# A helical minibinder and its zinc-finger target

The target is a transcription factor zinc-finger domain-containing protein from Betaproteobacteria.

Target sequence: MNPNLKCSCAGRAAMQPVALAEALLGVQCGDCHGMVMAMDDWRAWKSADPERVPHAVDDEVIEVFDIAAVRHCPECDRLMQRLRVSAGPDFRIDRCVACQNLWFDAGEWRAIVSRGLAGRLDELLSDGYQRRLQTEEVREARLVALRRRYGDDCIDELDRIRAWLDTQPHRDELLALLRAD

Starting binder sequence: SDNERREVSLERRIKFTDQYIAGLQAKILASGGRDEDAKRELRGFQRRRERLLRRLAVTRRRVARERRRRQ

Co-folded model of the target and the binder:
Amino acid sequence: MNPNLKCSCAGRAAMQPVALAEALLGVQCGDCHGMVMAMDDWRAWKSADPERVPHAVDDEVIEVFDIAAVRHCPECDRLMQRLRVSAGPDFRIDRCVACQNLWFDAGEWRAIVSRGLAGRLDELLSDGYQRRLQTEEVREARLVALRRRYGDDCIDELDRIRAWLDTQPHRDELLALLRAD
Amino acid sequence: SDNERREVSLERRIKFTDQYIAGLQAKILASGGRDEDAKRELRGFQRRRERLLRRLAVTRRRVARERRRRQ
Repeated sequence: MNPNLKCSCAGRAAMQPVALAEALLGVQCGDCHGMVMAMDDWRAWKSADPERVPHAVDDEVIEVFDIAAVRHCPECDRLMQRLRVSAGPDFRIDRCVACQNLWFDAGEWRAIVSRGLAGRLDELLSDGYQRRLQTEEVREARLVALRRRYGDDCIDELDRIRAWLDTQPHRDELLALLRAD
Repeated sequence: SDNERREVSLERRIKFTDQYIAGLQAKILASGGRDEDAKRELRGFQRRRERLLRRLAVTRRRVARERRRRQ
């Protein structure tokens, strides 16, 4: 009996094999063009020939069709975890924690490859890396808010003062002096 | 069980690998054996298939042991 994997999109189309790279196979929906790849296949693919992992491609424009709705895993029907690929506004990929499958909306795998991330999925998926991306995003948002409130010139000067203080052997004492009457 | 789920996943992945291999073999035949990129890709997917079969064999032994324990 040939088990068919059906997409979790509205059409529930049968998924068909697609090569994501040389010797790296996933499945793709003919309707929404989303792709699923097993992390075990990716790990074996990377370890078998690290030299074939694609490098970043400068200035390539890749159209992505990221769907904001939460995705169900086509294999087990559990809700998938959305993961950041960068610290700023960007598309997200999906992961089934139970099955260890990755989902890419149309164009997202090509974007990952063009950014040189195809060989770094284990790093990208790690809790530490995801926390760092989230922390940096919060930091960036805070900096934007500060510039909106106080103006760019004020924040630029504050940044120069902070950089100078970071070189001083008695930074905390100098800060206390600045706060004094 | 986790091993039973893994067995189904491996069987599906082997089936898709076989479908892709058949397509590459047809492409190579159509080129008169001159499509060197397809030949390289075929060798890569044949190695993948062998790896999946080894993993399937291990997983099937684990499932069989689980079923004996439940009896």

The site on the target includes nonpolar strand residues (Pro17, Ala19, Leu24, Leu25 and Val27) and the loop residue Ala23. It also takes in the target's N-terminal stretch and several acidic side chains: Asp40 and Asp41 in a helix, and Glu75 in a loop. The 71-residue binder meets this surface with two helices.

All structures and binding outcomes here come from computation, with nothing measured in the laboratory. Each step compares a variant with the parent, the best design so far.

## The first helix

Problem: The binder's Phe16, in the first helix, rests against the target's Pro17 and Val27. What does Phe16Pro do?

Solution: The variant is predicted to bind worse, and the parent stays. The model finds no reliable placement for it on the target. Proline lacks the backbone hydrogen that a helix uses for hydrogen bonding, so it probably distorts this part of the binding face.

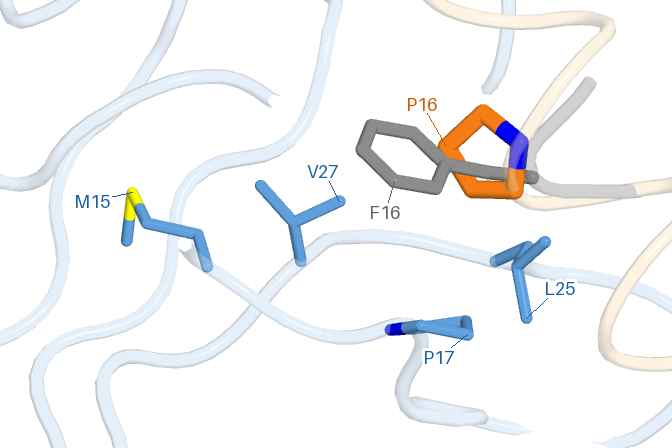
Phe16Pro with target Met15, Pro17, Leu25 and Val27; close-ups show the old side chain in gray, the new one in orange and target residues in blue. Here and below, any dashes link polar atoms that lie close in one sampled model; the text follows the consensus of the predictions, so the two can differ.

Problem: The binder's neighboring Lys15 has no consistent contact with the target. How does Lys15Ala fare?

Solution: It brings a large predicted gain and becomes the parent. Ala15 sits against the target's Met1 and Pro3. The binder's Phe16 also reaches target Leu5, while its Gln19 hydrogen-bonds to target Gln16 and touches target Pro17. Replacing a long, charged side chain with a small, helix-favoring one may let the target's N-terminus settle closer.

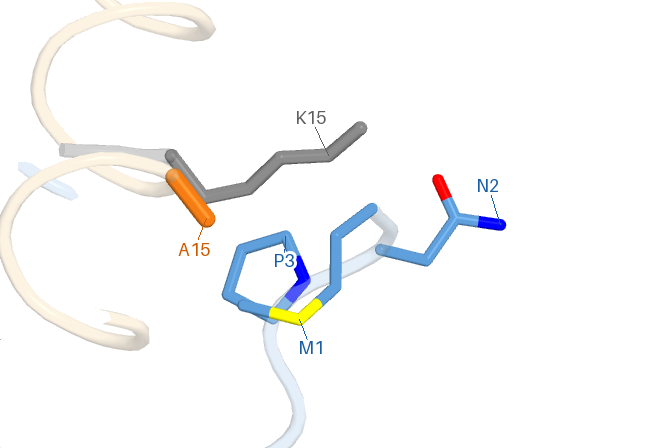
Lys15Ala beside the target's Met1, Asn2 and Pro3.

Problem: At the start of the first helix, the binder's Asp2 has no regular partner on the target. What follows from Asp2Pro?

Solution: Predicted binding is about the same, and the change is not kept. Pro2 likewise makes no lasting contact. Proline is generally easier to accommodate in a helix's first turn than in its middle, which may explain the contrast with position 16.

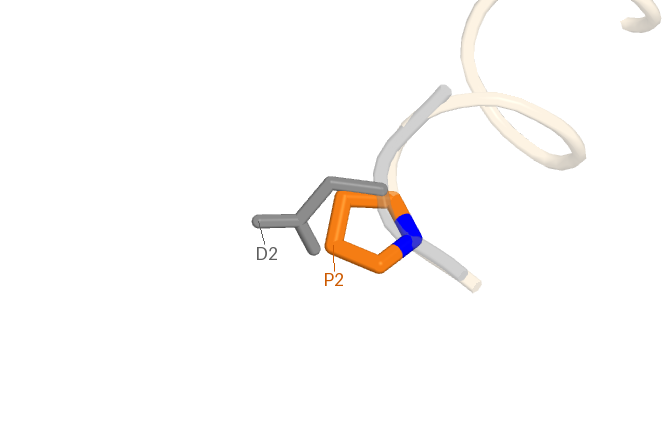
Asp2Pro, with no target residue near enough to draw.

## Where the helices meet the target's strands and loops

Problem: Gly44, in the binder's second helix, only grazes the target's Ala23. What happens with Gly44Tyr?

Solution: The result is a large predicted loss, so glycine stays. No dependable bound arrangement emerges. A likely reason is that the helix passes too close to the target here to leave room for an aromatic ring.

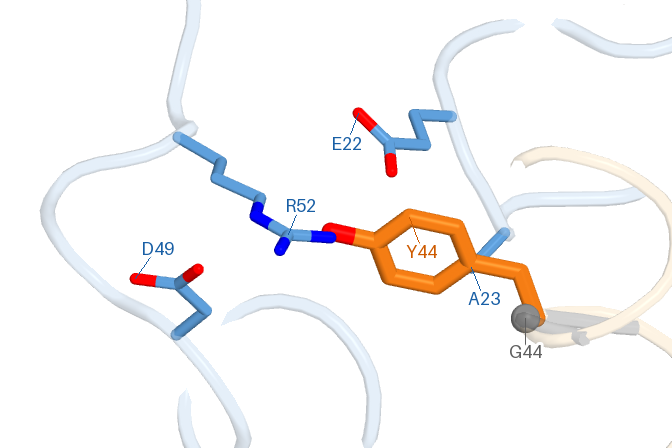
Gly44Tyr laid onto the parent's pose, with target Glu22, Ala23, Asp49 and Arg52.

Problem: In the parent, the binder's Phe16 lies against target Pro3, Leu5, Pro17 and Val27. How does Phe16Ala compare?

Solution: There is little predicted difference, and the parent is retained. Ala16 keeps only the contact with target Pro17, so the ring seems to contribute less than its contacts suggest. This also points to backbone distortion as the trouble with proline at this position.

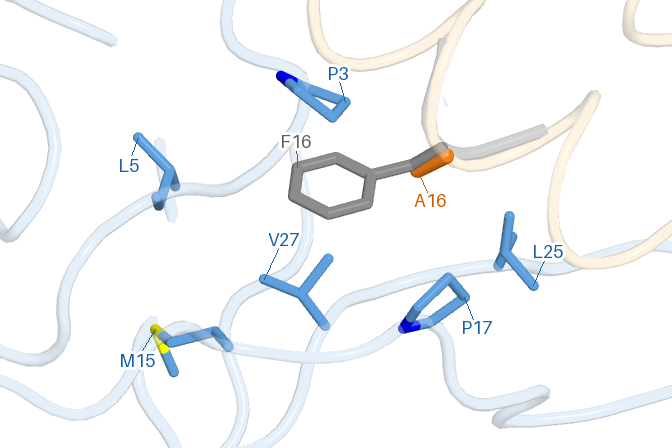
Phe16Ala among target Pro3, Leu5, Met15, Pro17, Leu25 and Val27.

Problem: The binder's Phe16 has those same partners, its Leu29 has no stable target contact, and its Arg51 brushes target Ala44. What comes of Phe16Ala + Leu29Ala + Arg51Asp?

Solution: This combination is predicted to bind better, and all three changes carry forward. Ala16 lightly touches target Pro17, Leu25 and Val27, and Asp51 still brushes target Ala44. The binder's Arg55 gains a salt bridge to target Asp41, while its Ala15 loses target Pro3. Phe16Ala was neutral alone, so the gain presumably involves one or both of its companions, but their shares cannot be separated.

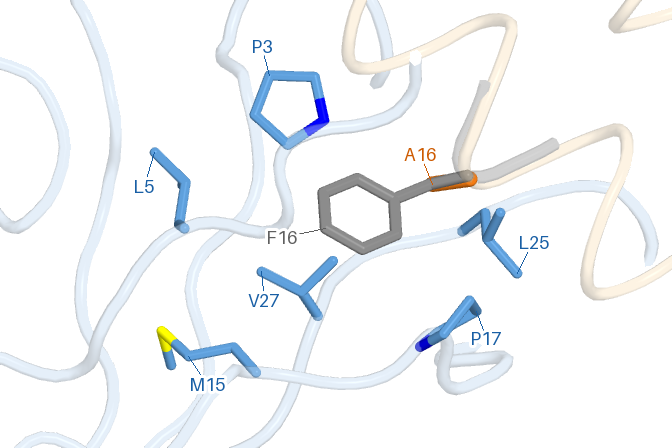
The Phe16Ala change from this combination, with target Pro3, Leu5, Met15, Pro17, Leu25 and Val27.

Problem: The binder's Ser9 hydrogen-bonds to target Glu75, and its Gln19 hydrogen-bonds to target Gln16 and touches Pro17. Its Arg48 lies against target Leu25 and forms a salt bridge with Asp41. What is the effect of Ser9Asn + Gln19Met + Arg48His?

Solution: Predicted binding holds roughly level, and none of the changes is kept. Asn9, Met19 and His48 touch target Glu75, Pro17 and Asp41 respectively, without the former polar bonds. A new salt bridge from binder Arg6 to target Asp40 may help compensate, or the changes may offset one another.

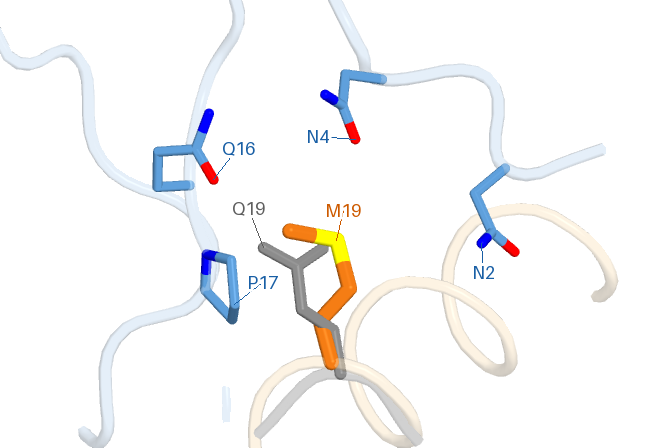
Gln19Met with the target's Asn2, Asn4, Gln16 and Pro17.

## The aromatic residues

Problem: Tyr20, in the binder's first helix, spans target Pro17, Ala19 and Leu25. Where does Tyr20Ile leave the design?

Solution: It gives a predicted loss, and tyrosine stays. Ile20 touches target Pro17 and Val18 but misses Ala19 and Leu25. The salt bridge from binder Arg12 to target Glu75 disappears, as does the hydrogen bond from binder Gln19 to target Gln16. The shorter, branched side chain probably cannot cover the same patch, and the helix may shift as a result.

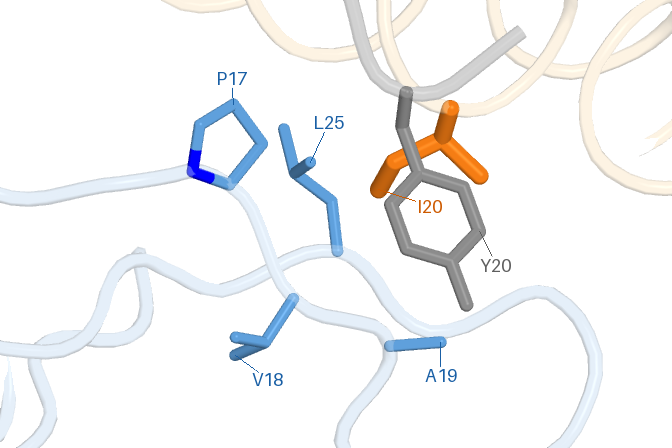
Tyr20Ile with target Pro17, Val18, Ala19 and Leu25.

Problem: Phe45, in the binder's second helix, covers target Ala19, Ala23, Leu24 and Leu25. What does Phe45Trp bring?

Solution: The prediction is essentially unchanged, so phenylalanine remains. Trp45 keeps target Ala19, Ala23 and Leu25 but not Leu24. Among other shifts, binder Asp2 gains a salt bridge to target Arg78, and binder Gln19 loses its hydrogen bond. This nonpolar surface appears to accept either ring.

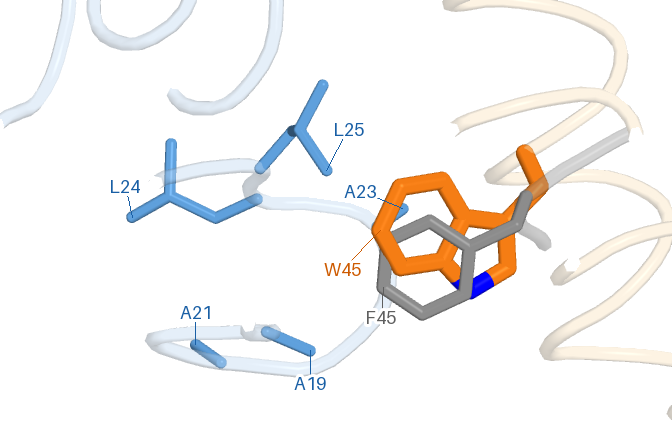
Phe45Trp with target Ala19, Ala21, Ala23, Leu24 and Leu25.

## Along the second helix

Problem: The binder's Glu50 makes no persistent contact with the target. How does Glu50Ala turn out?

Solution: It is predicted to bind about as well as the parent and is set aside. Ala50 finds no regular partner either, which suggests that this position matters little to the interface.

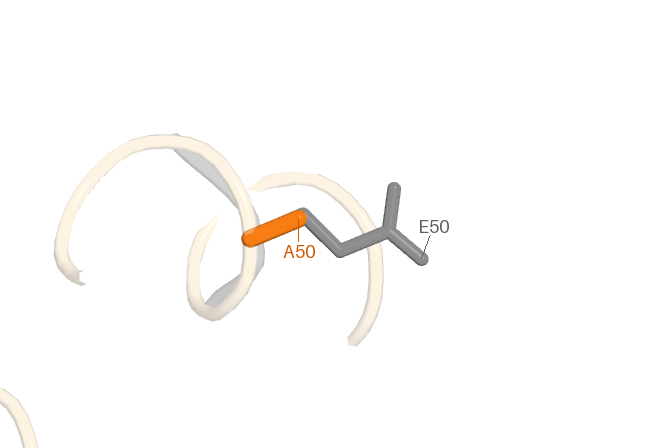
Glu50Ala, with no target residue within drawing distance.

Problem: The binder's Arg48 leans on target Leu25 and pairs with the charge of target Asp41. What results from Arg48Val?

Solution: A predicted gain makes this variant the parent. Val48 gives up both contacts and sits against target Ala23. A compact nonpolar group may suit the edge of this hydrophobic patch, and the salt bridge may be dispensable because the binder's Arg13 and Arg55 already pair with target Asp41. That reading also fits the neutral combination containing Arg48His.

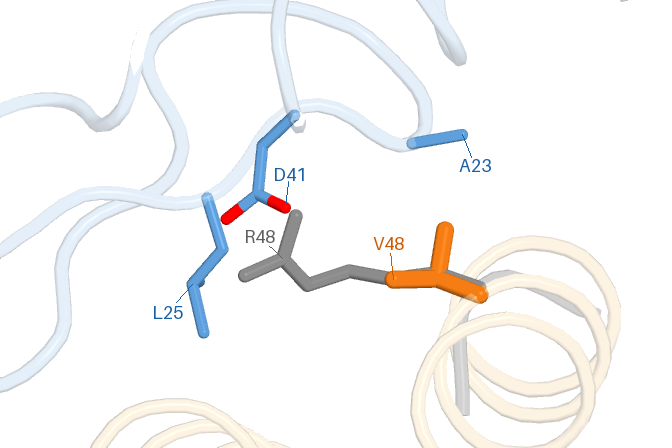
Arg48Val with the target's Ala23, Leu25 and Asp41.

## The acidic patch and its surroundings

Problem: The binder's Arg12 touches target Leu5 and forms a salt bridge with Glu75. Its Arg13 touches target Ala38 and, like its Arg55, pairs with target Asp41. How does Arg12Ala + Arg13Tyr + Arg55Lys fare?

Solution: It is predicted to bind far worse and is dropped. The model cannot place it with any certainty. Removing two positive charges that face acidic residues is a plausible cause, and lysine may not reproduce arginine's geometry, but no single change can be blamed.

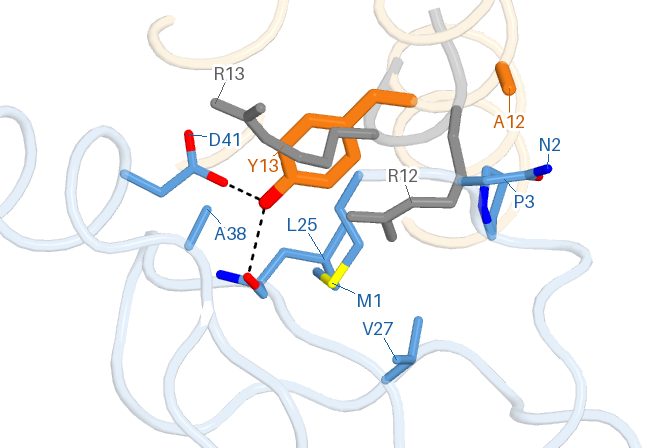
Arg13Tyr + Arg12Ala with target residues including Pro3, Leu25, Val27, Ala38 and Asp41.

Problem: The binder's Ser9 and Gln19 hydrogen-bond to target Glu75 and Gln16 respectively, with Gln19 also touching target Pro17. Its Arg55 pairs with target Asp41. What happens with Ser9Asp + Gln19Ser + Arg55Tyr?

Solution: The predicted loss is large, and the parent stands. The bound arrangement is too uncertain to assign contacts. Asp9 may repel target Glu75, Ser19 may be too short to reach its partners, and Tyr55 cannot form a salt bridge. Any of these could contribute.

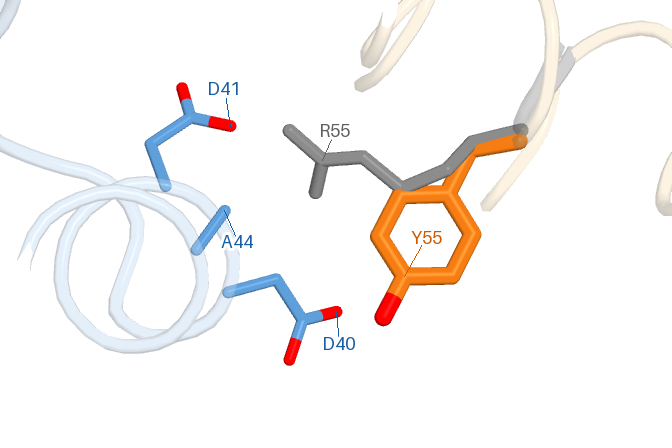
Arg55Tyr laid onto the parent's pose, with target Asp40, Asp41 and Ala44.

Problem: Glu11, in the binder's first helix, has no sustained contact with the target. What does Glu11Asp do?

Solution: Predicted binding hardly moves, and glutamate stays. Asp11 also lacks a regular partner, so shortening the side chain while keeping its charge probably alters little at the interface.

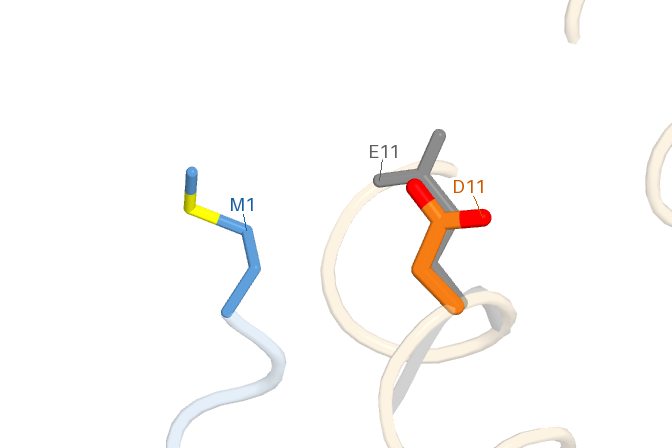
Glu11Asp with the target's Met1.

Problem: The binder's Ser9 hydrogen-bonds to target Glu75, its Arg13 touches target Ala38 and pairs with Asp41, and its Gly44 skims target Ala23. What comes of Ser9Asn + Arg13Thr + Gly44Asn?

Solution: A large predicted loss leaves the parent in place. Asn9 hydrogen-bonds to the backbone of target Cys99, Thr13 to target Asp41, and Asn44 to target Glu22. The binder's Arg5 and Arg6 gain salt bridges to target Asp40, suggesting a shifted fit. Ser9Asn appears earlier in a neutral combination, so lost charge at position 13 or added bulk at 44 seems the likelier cause, though neither is isolated here.

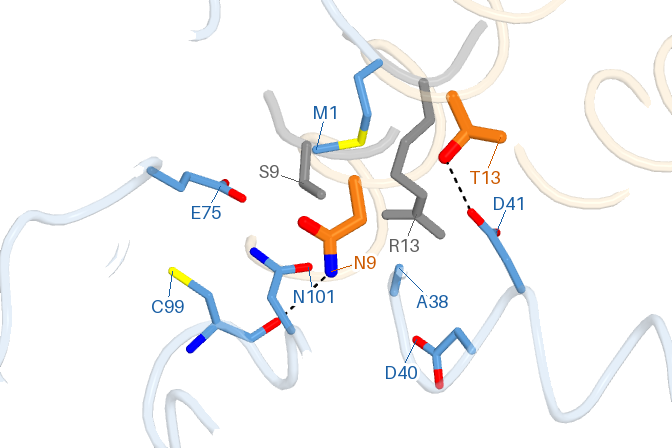
Arg13Thr + Ser9Asn with target residues including Ala38, Asp40, Asp41, Glu75 and Cys99.

Problem: The binder's Arg13 engages target Ala38 and Asp41, its Ala16 grazes target Pro17, Leu25 and Val27, and its Tyr20 covers target Pro17, Ala19 and Leu25. How does Arg13His + Ala16Ile + Tyr20Leu compare?

Solution: This variant is predicted to bind much worse and is not kept. His13 makes a hydrogen bond to target Asp41 in place of the salt bridge. Ile16 meets target Pro3, Pro17 and Val27, while Leu20 touches target Pro17 and Val18. As with Tyr20Ile, the binder's Gln19 loses its hydrogen bond. The missing ring and charge probably outweigh any added packing, although the effects cannot be separated.

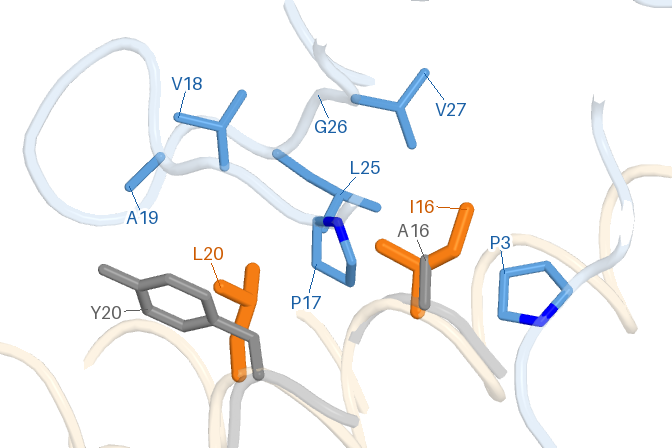
Tyr20Leu + Ala16Ile with target residues including Pro3, Pro17, Val18, Ala19, Leu25 and Val27.

## The whole interface

The best design overall carries Lys15Ala + Phe16Ala + Leu29Ala + Arg48Val + Arg51Asp. It is predicted to bind far better than the start, and its interface is modelled with confidence.

Its sequence: SDNERREVSLERRIAATDQYIAGLQAKIAASGGRDEDAKRELRGFQRVREDLLRRLAVTRRRVARERRRRQ

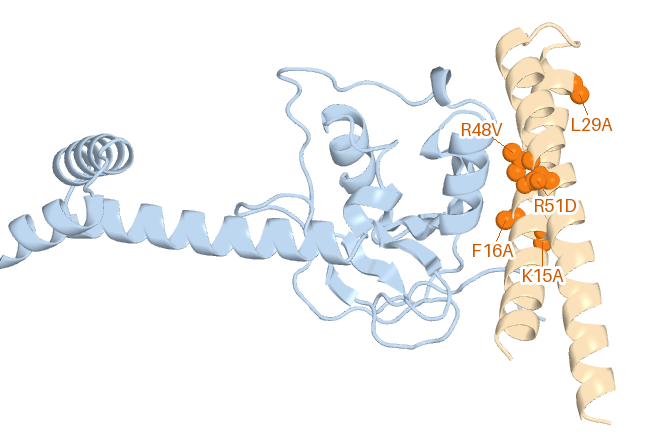
The whole final complex, with the target in pale blue, the binder in pale orange and side chains that differ from the start as orange spheres.

The predictions favor a binder that covers the target's nonpolar strands with aromatic rings: tyrosine at position 20, and phenylalanine or tryptophan at 45. Nearby, valine is preferred to arginine at binder position 48, against target Ala23. Small side chains suit binder position 15, where alanine meets the target's N-terminus, and position 44, where glycine lies close to a loop. Alanine suffices at 16.

The predictions also favor positive charge opposite the acidic residues, with binder Arg12 facing target Glu75, and binder Arg13 and Arg55 facing target Asp41. Hydrogen bonds from binder Ser9 to target Glu75 and from binder Gln19 to target Gln16 complete the interface, though one variant gives up both without a predicted loss. The evidence for all these polar positions comes from combined changes.

On the binder, the predictions argue against proline at 16, a bulky residue at 44, a branched aliphatic residue in place of Tyr20, and combinations that strip away the arginines at 12, 13 and 55 or put an acid beside the target's Glu75.